# Editing a minibinder against a TfoX/Sxy family regulator

The target was a TfoX/Sxy family transcriptional regulator of competence genes from *Terracoccus luteus*, or possibly one domain of it.

Target sequence: MSTSDEAGVQAVDEARESFVDLLPMGPDIELRRMFGTLAALVDGHVFALVLGDQIGVKVGEAGRSELSRMPGSAPLLLGGRPMVSFPALPPGLDDDEVHAWLSRARDHVVAHPPQPRRRRR

Starting binder sequence: SELEKELVRRAEYFLEEEMGYKNVVVAVKVNPERNIISALVEANDELKEVVIKYDPSMSVEELVEYFLDAVEEVVLQ

Predicted starting complex, target first:
Amino acid sequence: MSTSDEAGVQAVDEARESFVDLLPMGPDIELRRMFGTLAALVDGHVFALVLGDQIGVKVGEAGRSELSRMPGSAPLLLGGRPMVSFPALPPGLDDDEVHAWLSRARDHVVAHPPQPRRRRR
Amino acid sequence: SELEKELVRRAEYFLEEEMGYKNVVVAVKVNPERNIISALVEANDELKEVVIKYDPSMSVEELVEYFLDAVEEVVLQ
């Protein structure tokens, strides 16, 4: 029996369960499956997602910098490439800390809704 | 697959060079048995999904154009 495969599946399941359990509540919050991720949206905008065993949060440049300095920090990778807008939460955060980061991400997106850019000339 | 790599390359070029977006990341999966292309696109500080069904008789260039139209649509939402 391969213990590394079971540990990887358990870590993914645990990350998804933690994500769902610790999301901020509200009628404006939606969960949506996207490309094999589970994404949380506020007013139609993604503010957090779980990808593999990592939770990524859209918390702006200040939050990204803060997360990057924490022990065990690693980027959230999509197809092997780091997602800049969704830095990953480091391991070892307790439930209150995870909930606080998720809430900060929701608040960030509510305050700074993304807007599409037109083609540049 | 080679098609998946080409779709990623073309979408990144389109988003970065033609749309002017920064920090673009694209992942693509093609399911040829169901004729479905799925993608997850990070661009313009936003995350969007593309899911399209394509005609298997399309040439590669027709498929690329069809896919890029869908990418454009979702990033302008």
């Amino acid at each position: 029996m391969s213990t590394s495969d079971e540990a990887g599946v358990q870590a993914v399941d645990e990350a998804r369960e933690s994500f769902v359990d610790l999301l901020p509540m509200g009628p404006d919050i939606e969960l949506r499956r996207m490309f094999g991720t589970l994404a949380a949206l506020v007013d139609g905008h993604v503010f957090a997602l779980v990808l593999g065993d990592q939770i990524g949060v859209k918390v702006g440049e200040a939050g990204r910098s803060e997360l990057s300095r924490m022990p065990g920090s690693a980027p959230l990778l999509l197809g092997g490439r780091p997602m800049v807008s969704f830095p990953a939460l480091p391991p070892g955060l307790d439930d209150d800390e995870v909930h606080a980061w998720l809430s900060r991400a929701r608040d960030h997106v509510v305050a700074h809704p993304p807007q599409p850019r037109r083609r540049r000339r | 697959s080679e098609l998946e790599k080409e779709l990623v390359r073309r979408a990144e070029y389109f988003l970065e060079e033609e749309m002017g977006y920064k920090n673009v990341v694209v992942a693509v999966k093609v399911n040829p048995e169901r004729n479905i292309i799925s993608a997850l696109v990070e661009a313009n500080d936003e995350l969007k999904e593309v899911v399209i069904k394509y005609d298997p008789s399309m040439s590669v260039e027709e498929l690329v154009e069809y896919f890029l139209d869908a990418v454009e649509e979702v990033v302008l939402q």

All structures and binding effects here were predicted from computer models, not measured.

## The binder's strands

The first mutant, E49L, was predicted to bind far more weakly than its parent, the starting design. On binder strand 3, E49 had rested against target M34 and hydrogen-bonded to the backbone of target F35. Leucine touched target R32, M34 and V46 but could not form that bond, and binder D45 also lost its salt bridge to target K58. The added nonpolar contact apparently did not replace the polar ones, and the edit was dropped.

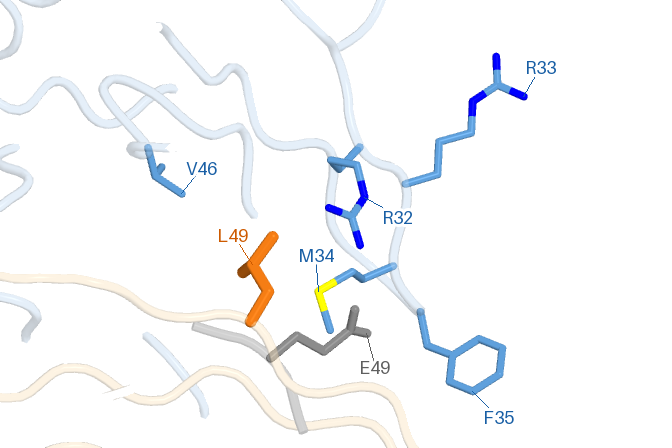
E49L near target R32, M34, F35 and V46, with the old side chain gray, the new one orange and target residues blue. These views use one predicted model apiece and draw its polar contacts as dashes; only those that persist from model to model count as bonds in the text.

For E42R/L47A, the computed effect on binding was strongly unfavorable. Binder E42, on strand 2, had touched target M83 and hydrogen-bonded to S85, while binder L47, on strand 3, had lain against target V46, L49, M83 and F86. The mutant could not be placed reliably on the target and was set aside. Stripping the leucine from its hydrophobic patch was a plausible cause, but the charge reversal could also have contributed.

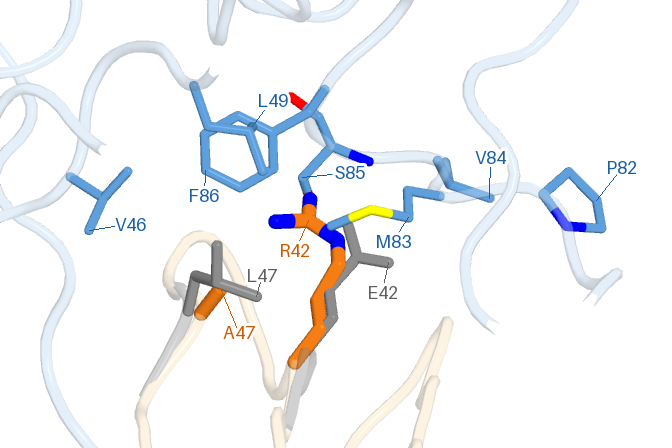
E42R/L47A laid onto the parent's pose, near target V46, L49, M83, S85 and F86.

With A27R/V28I on strand 1, predicted binding fell steeply. Arginine kept the alanine's contacts with target F35 and L78 and added hydrogen bonds to the backbone of L78 and R81, while position 28 only grazed F35 in either form. Binder V25 and L40, however, both lost touch with target L78, suggesting that the long arginine had displaced neighboring packing. Neither edit was tested alone or kept.

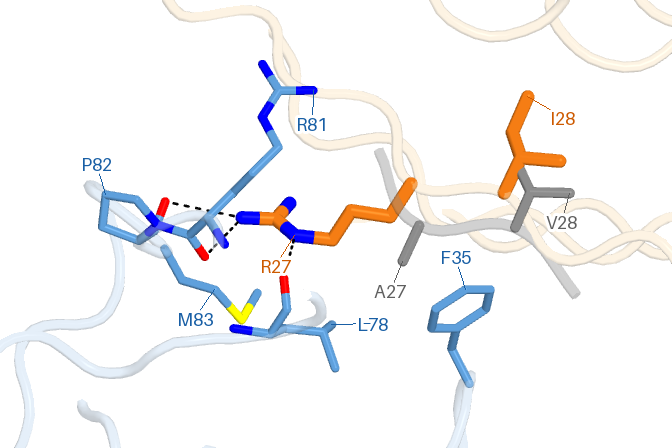
A27R/V28I beside target F35, L78, R81 and M83.

In the E42Y mutant, modelled recognition of the target was better. Tyrosine preserved the glutamate's contact with target M83 and its hydrogen bonds to S85, then added packing against S85 and F86 and a bond to the V84 backbone. An aromatic ring bearing a hydroxyl seemed well suited to this partly hydrophobic, partly polar loop. Although binder N23 lost contact with target V84 and binder D45 lost its salt bridge to K58, this mutant became the parent.

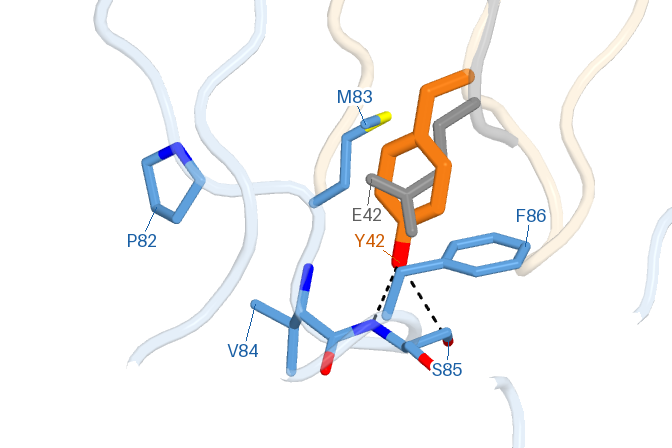
E42Y against target M83, V84, S85 and F86.

## The surface around target M34

The predicted effect of E49D was essentially nil. The shorter acid on strand 3 still touched target M34, and it exchanged the hydrogen bond to the F35 backbone for a salt bridge with target R32. Binder V24 also gained a backbone hydrogen bond to target R81. Set beside E49L, this suggested that position 49 benefited from a polar partner, though not necessarily the same one. The parent retained E49.

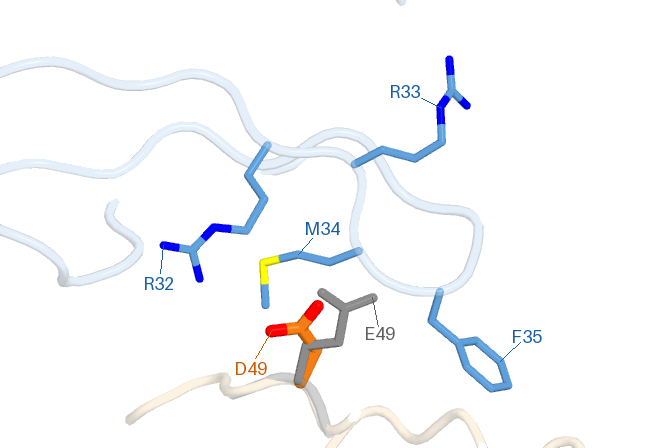
E49D near target R32, M34 and F35.

V25R/E49F was expected to bind less well than the parent. On strand 1, arginine touched target L78 and R81 as valine had, but brought a positive charge close to that of R81. Phenylalanine at 49, like leucine earlier, met target R32, M34 and V46 and gave up the bond to F35. Charge repulsion, the missing bond or both could have been responsible, and neither edit was carried forward.

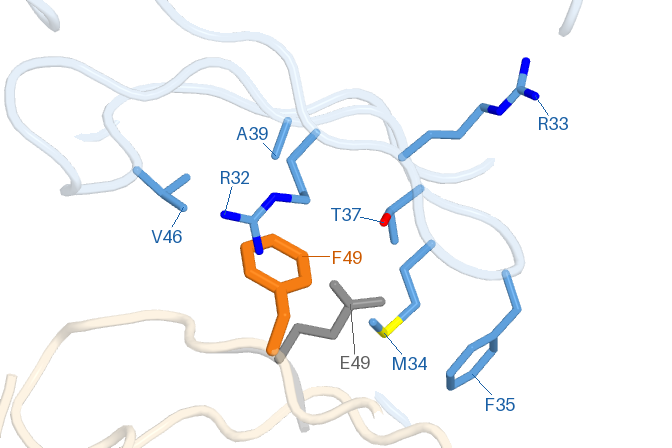
E49F among target R32, M34, F35 and V46.

The prediction for L40F was sharply unfavorable. Binder L40, on strand 2, had packed against target M34, F35 and L78. Phenylalanine kept all of these and also reached target L49, so the contacts alone did not explain the result. The rigid ring may have fitted the space poorly, and the leucine stayed.

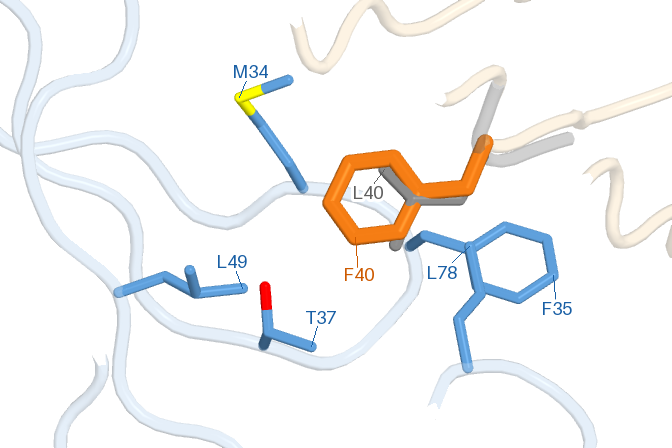
L40F among target M34, F35, L49 and L78.

When R9E/L40M was introduced, computed binding stayed about level. Position 9, on helix 1, made no lasting contact with the target before or after. Methionine at 40 maintained the leucine's contacts and extended to target T37, while binder M19 gained contact with target R119. A flexible chain probably adapted to this site more readily than a ring, but with no clear gain the parent was unchanged.

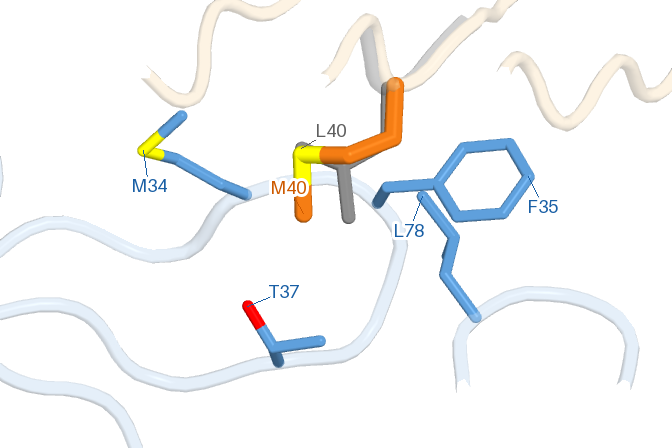
L40M among target M34, F35, T37 and L78.

In the L40A/Y42W mutant, predicted recognition was much poorer. No dependable arrangement of the complex emerged, so new contacts could not be assigned. On strand 2, alanine removed most of the side chain that had met target M34, F35 and L78, while tryptophan put a larger ring without a hydroxyl in place of the tyrosine beside target S85. Either might have been costly, and both were discarded.

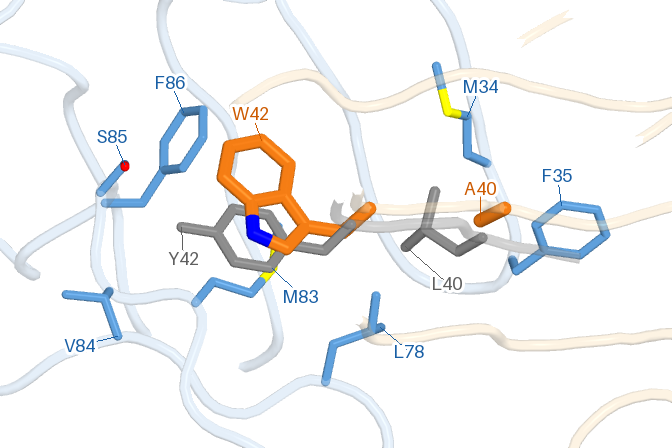
L40A/Y42W with target M34, F35, L78, M83, S85 and F86.

## Side chains near the target's L78–F86 stretch

V26K/K48R had a strongly adverse predicted effect on binding. Binder V26, on strand 1, had only brushed target R81, and binder K48, on strand 3, had only brushed target M34, G44 and H45. The mutant's placement was uncertain, and such faint contacts offered no explanation. Replacing a strand-favoring valine with a charged residue might have disturbed the binder's own fold. The parent was kept.

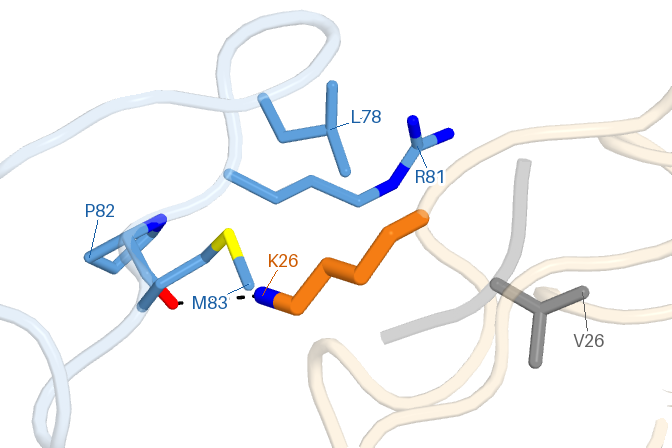
V26K near target L78, R81, P82 and M83.

V25I/N44G was predicted to bind more tightly than the parent. Isoleucine on strand 1 retained the valine's contacts with target L78 and R81 and reached M83 as well. Glycine, in the loop after strand 2, gave up the asparagine's hydrogen bond to the target Q115 backbone. Elsewhere, binder F14 settled against target R120 and R121, and the backbone of binder M19 bonded to target R117. Fuller packing at 25 or a freer loop at 44 could have helped, and the edits went forward together as the new parent.

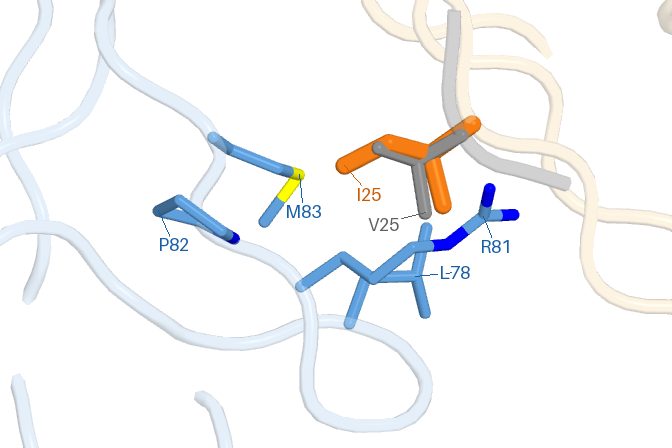
V25I beside target L78, R81 and M83.

K29A/L40I was computed to be highly unfavorable for binding. The binder adopted a different pose, in which position 29 on strand 1 left target F35 for R32 and M34. Isoleucine at 40 still touched target F35, but met V46 and F86 in place of M34 and L78. Losing the lysine's long chain or branching position 40 close to its backbone may have unsettled the packing around F35. Neither edit was retained.

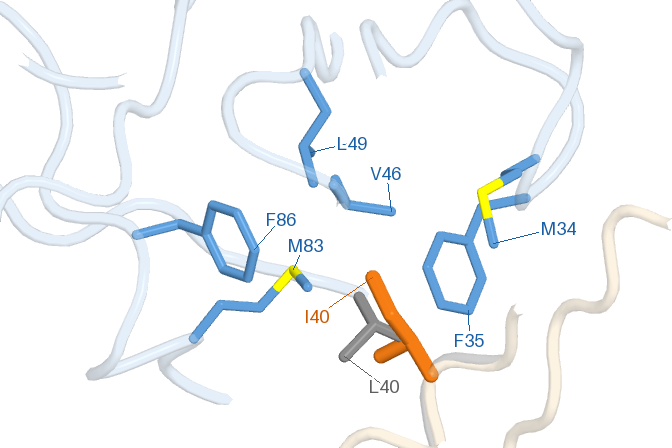
L40I with the parent laid onto the new pose, near target M34, F35, V46 and F86.

With Y42V, expected binding went down. The valine on strand 2 scarcely reached target L78 and M83, and the tyrosine's packing and hydrogen bonds along target M83–F86 disappeared. Binder D45 recovered its salt bridge to target K58 but lost its bond to S85. Together with E42Y, this suggested that position 42 needed reach and hydrogen bonding that a small hydrophobic residue could not supply. Tyrosine remained.

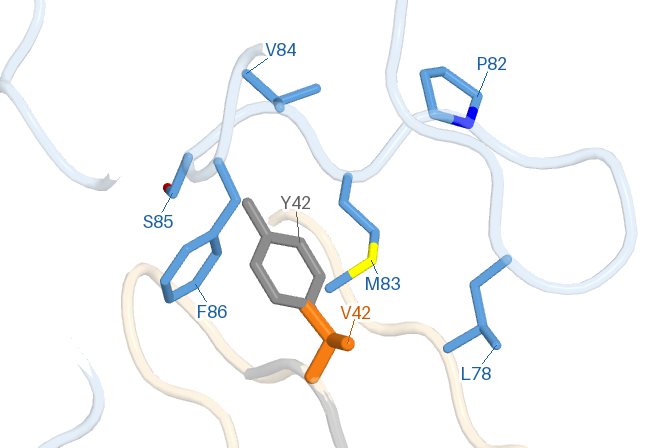
Y42V near target L78, M83, S85 and F86.

## The loop between helix 1 and strand 1

In the G20E mutant, modelled recognition of the target was far poorer. Binder G20 had lain in this loop, in glancing contact with target R117. An acid might have seemed a natural partner for that arginine, yet the complex could no longer be modelled with confidence. Glycine permits backbone angles that other residues adopt less easily, and the loop may have relied on them. The edit was dropped.

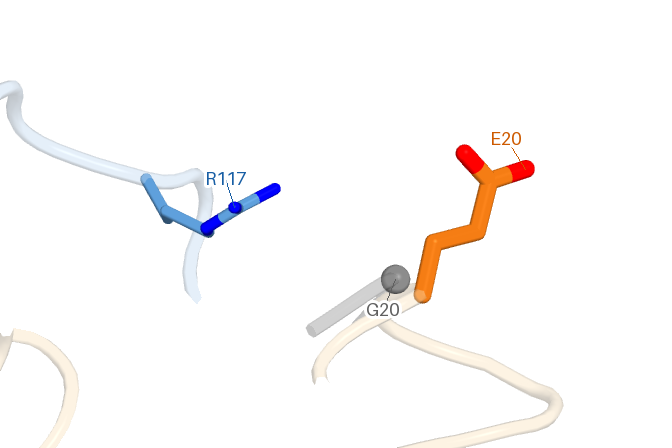
G20E laid onto the parent's pose, beside target R117.

The predicted effect of V24W/L40W was also strongly unfavorable. Binder V24, in the loop, had hardly touched target R81, whereas binder L40 had been packed among target M34, F35 and L78. The mutant yielded no trustworthy pose and was not kept. Crowding at 40 would agree with the L40F result, although the tryptophan at 24 could not be excluded as a cause.

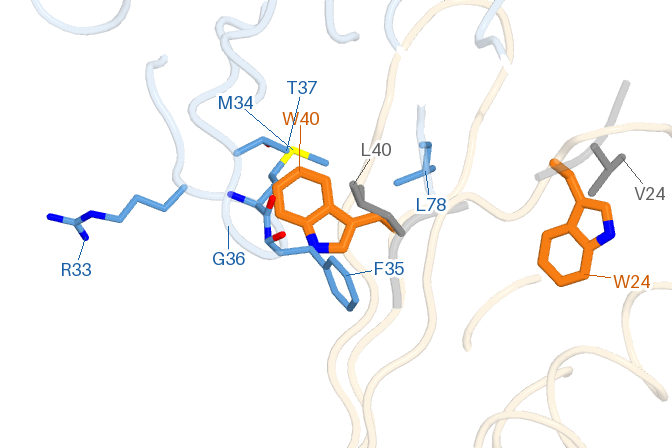
V24W/L40W laid onto the parent's pose, near target M34, F35, T37 and L78.

G20D/I25V was predicted to bind more weakly than the parent. Aspartate in the loop formed a salt bridge with target R120, but binder F14 lost its contact with that residue. Restoring valine at 25 preserved packing on target L78 and R81 while giving up M83. The result was consistent with a preference for glycine at 20, isoleucine at 25 or both, and the parent stood.

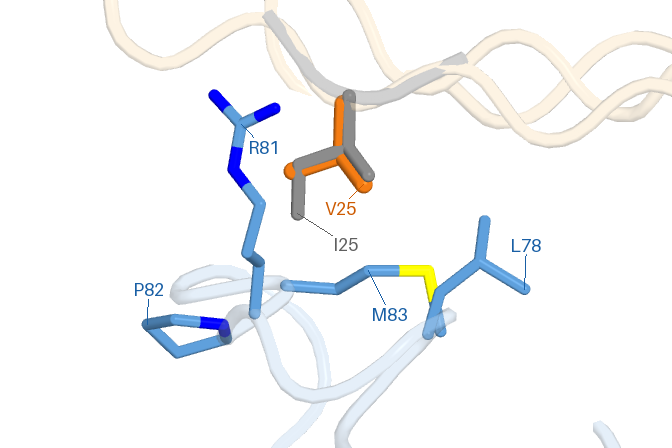
I25V beside target L78, R81 and M83.

## What the target wants from a binder

The best design was V25I/E42Y/N44G. It was predicted to bind far better than the starting design, and its interface was modelled with confidence.

Final binder sequence: SELEKELVRRAEYFLEEEMGYKNVIVAVKVNPERNIISALVYAGDELKEVVIKYDPSMSVEELVEYFLDAVEEVVLQ

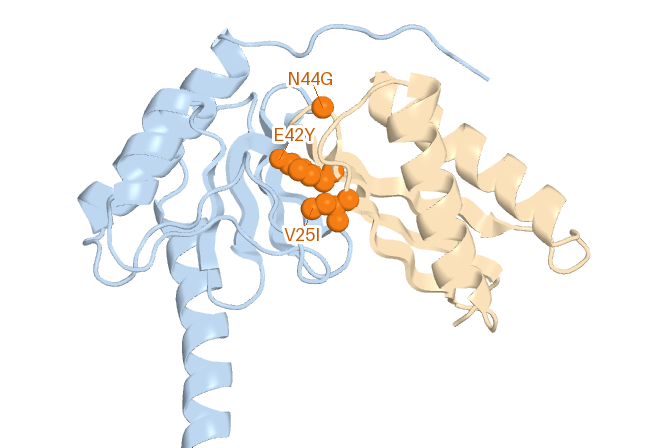
The final complex, with the target pale blue, the binder pale orange and side chains that differ from the start shown as orange spheres.

The predictions favored close nonpolar packing from the binder's strands: I25 against target L78, R81 and M83, A27 against F35 and L78, L40 against M34, F35 and L78, and L47 against V46, L49, M83 and F86. Position 40 appeared to need leucine or the flexible methionine. Tyrosine at 42, combining a ring with hydrogen bonding at target V84 and S85, was the only edit predicted to help on its own. Position 49 was best served by an acid, paired with target R32 or the F35 backbone.

Around this core, binder E12 formed a salt bridge with target R81, while binder D45 and E46 hydrogen-bonded to target K58, S85 and H45. The target's arginine-rich tail, R117–R121, met binder F14, M19 and Y21, along with E65, L68, D69, E72 and L76 on helix 2. This suggested a place for acids and for side chains that pack along arginine, though none of these residues was varied.

The predictions argued against an aromatic ring at binder position 40, a nonpolar residue at 49, a small one at 42 and glutamate in place of G20. Less directly, because the edits came in pairs, they discouraged arginine at 25 or 27, lysine at 26 and alanine at 29, 40 or 47. Extra contacts were not enough in themselves, and the favored design preserved the existing packing while extending it along target M83–F86.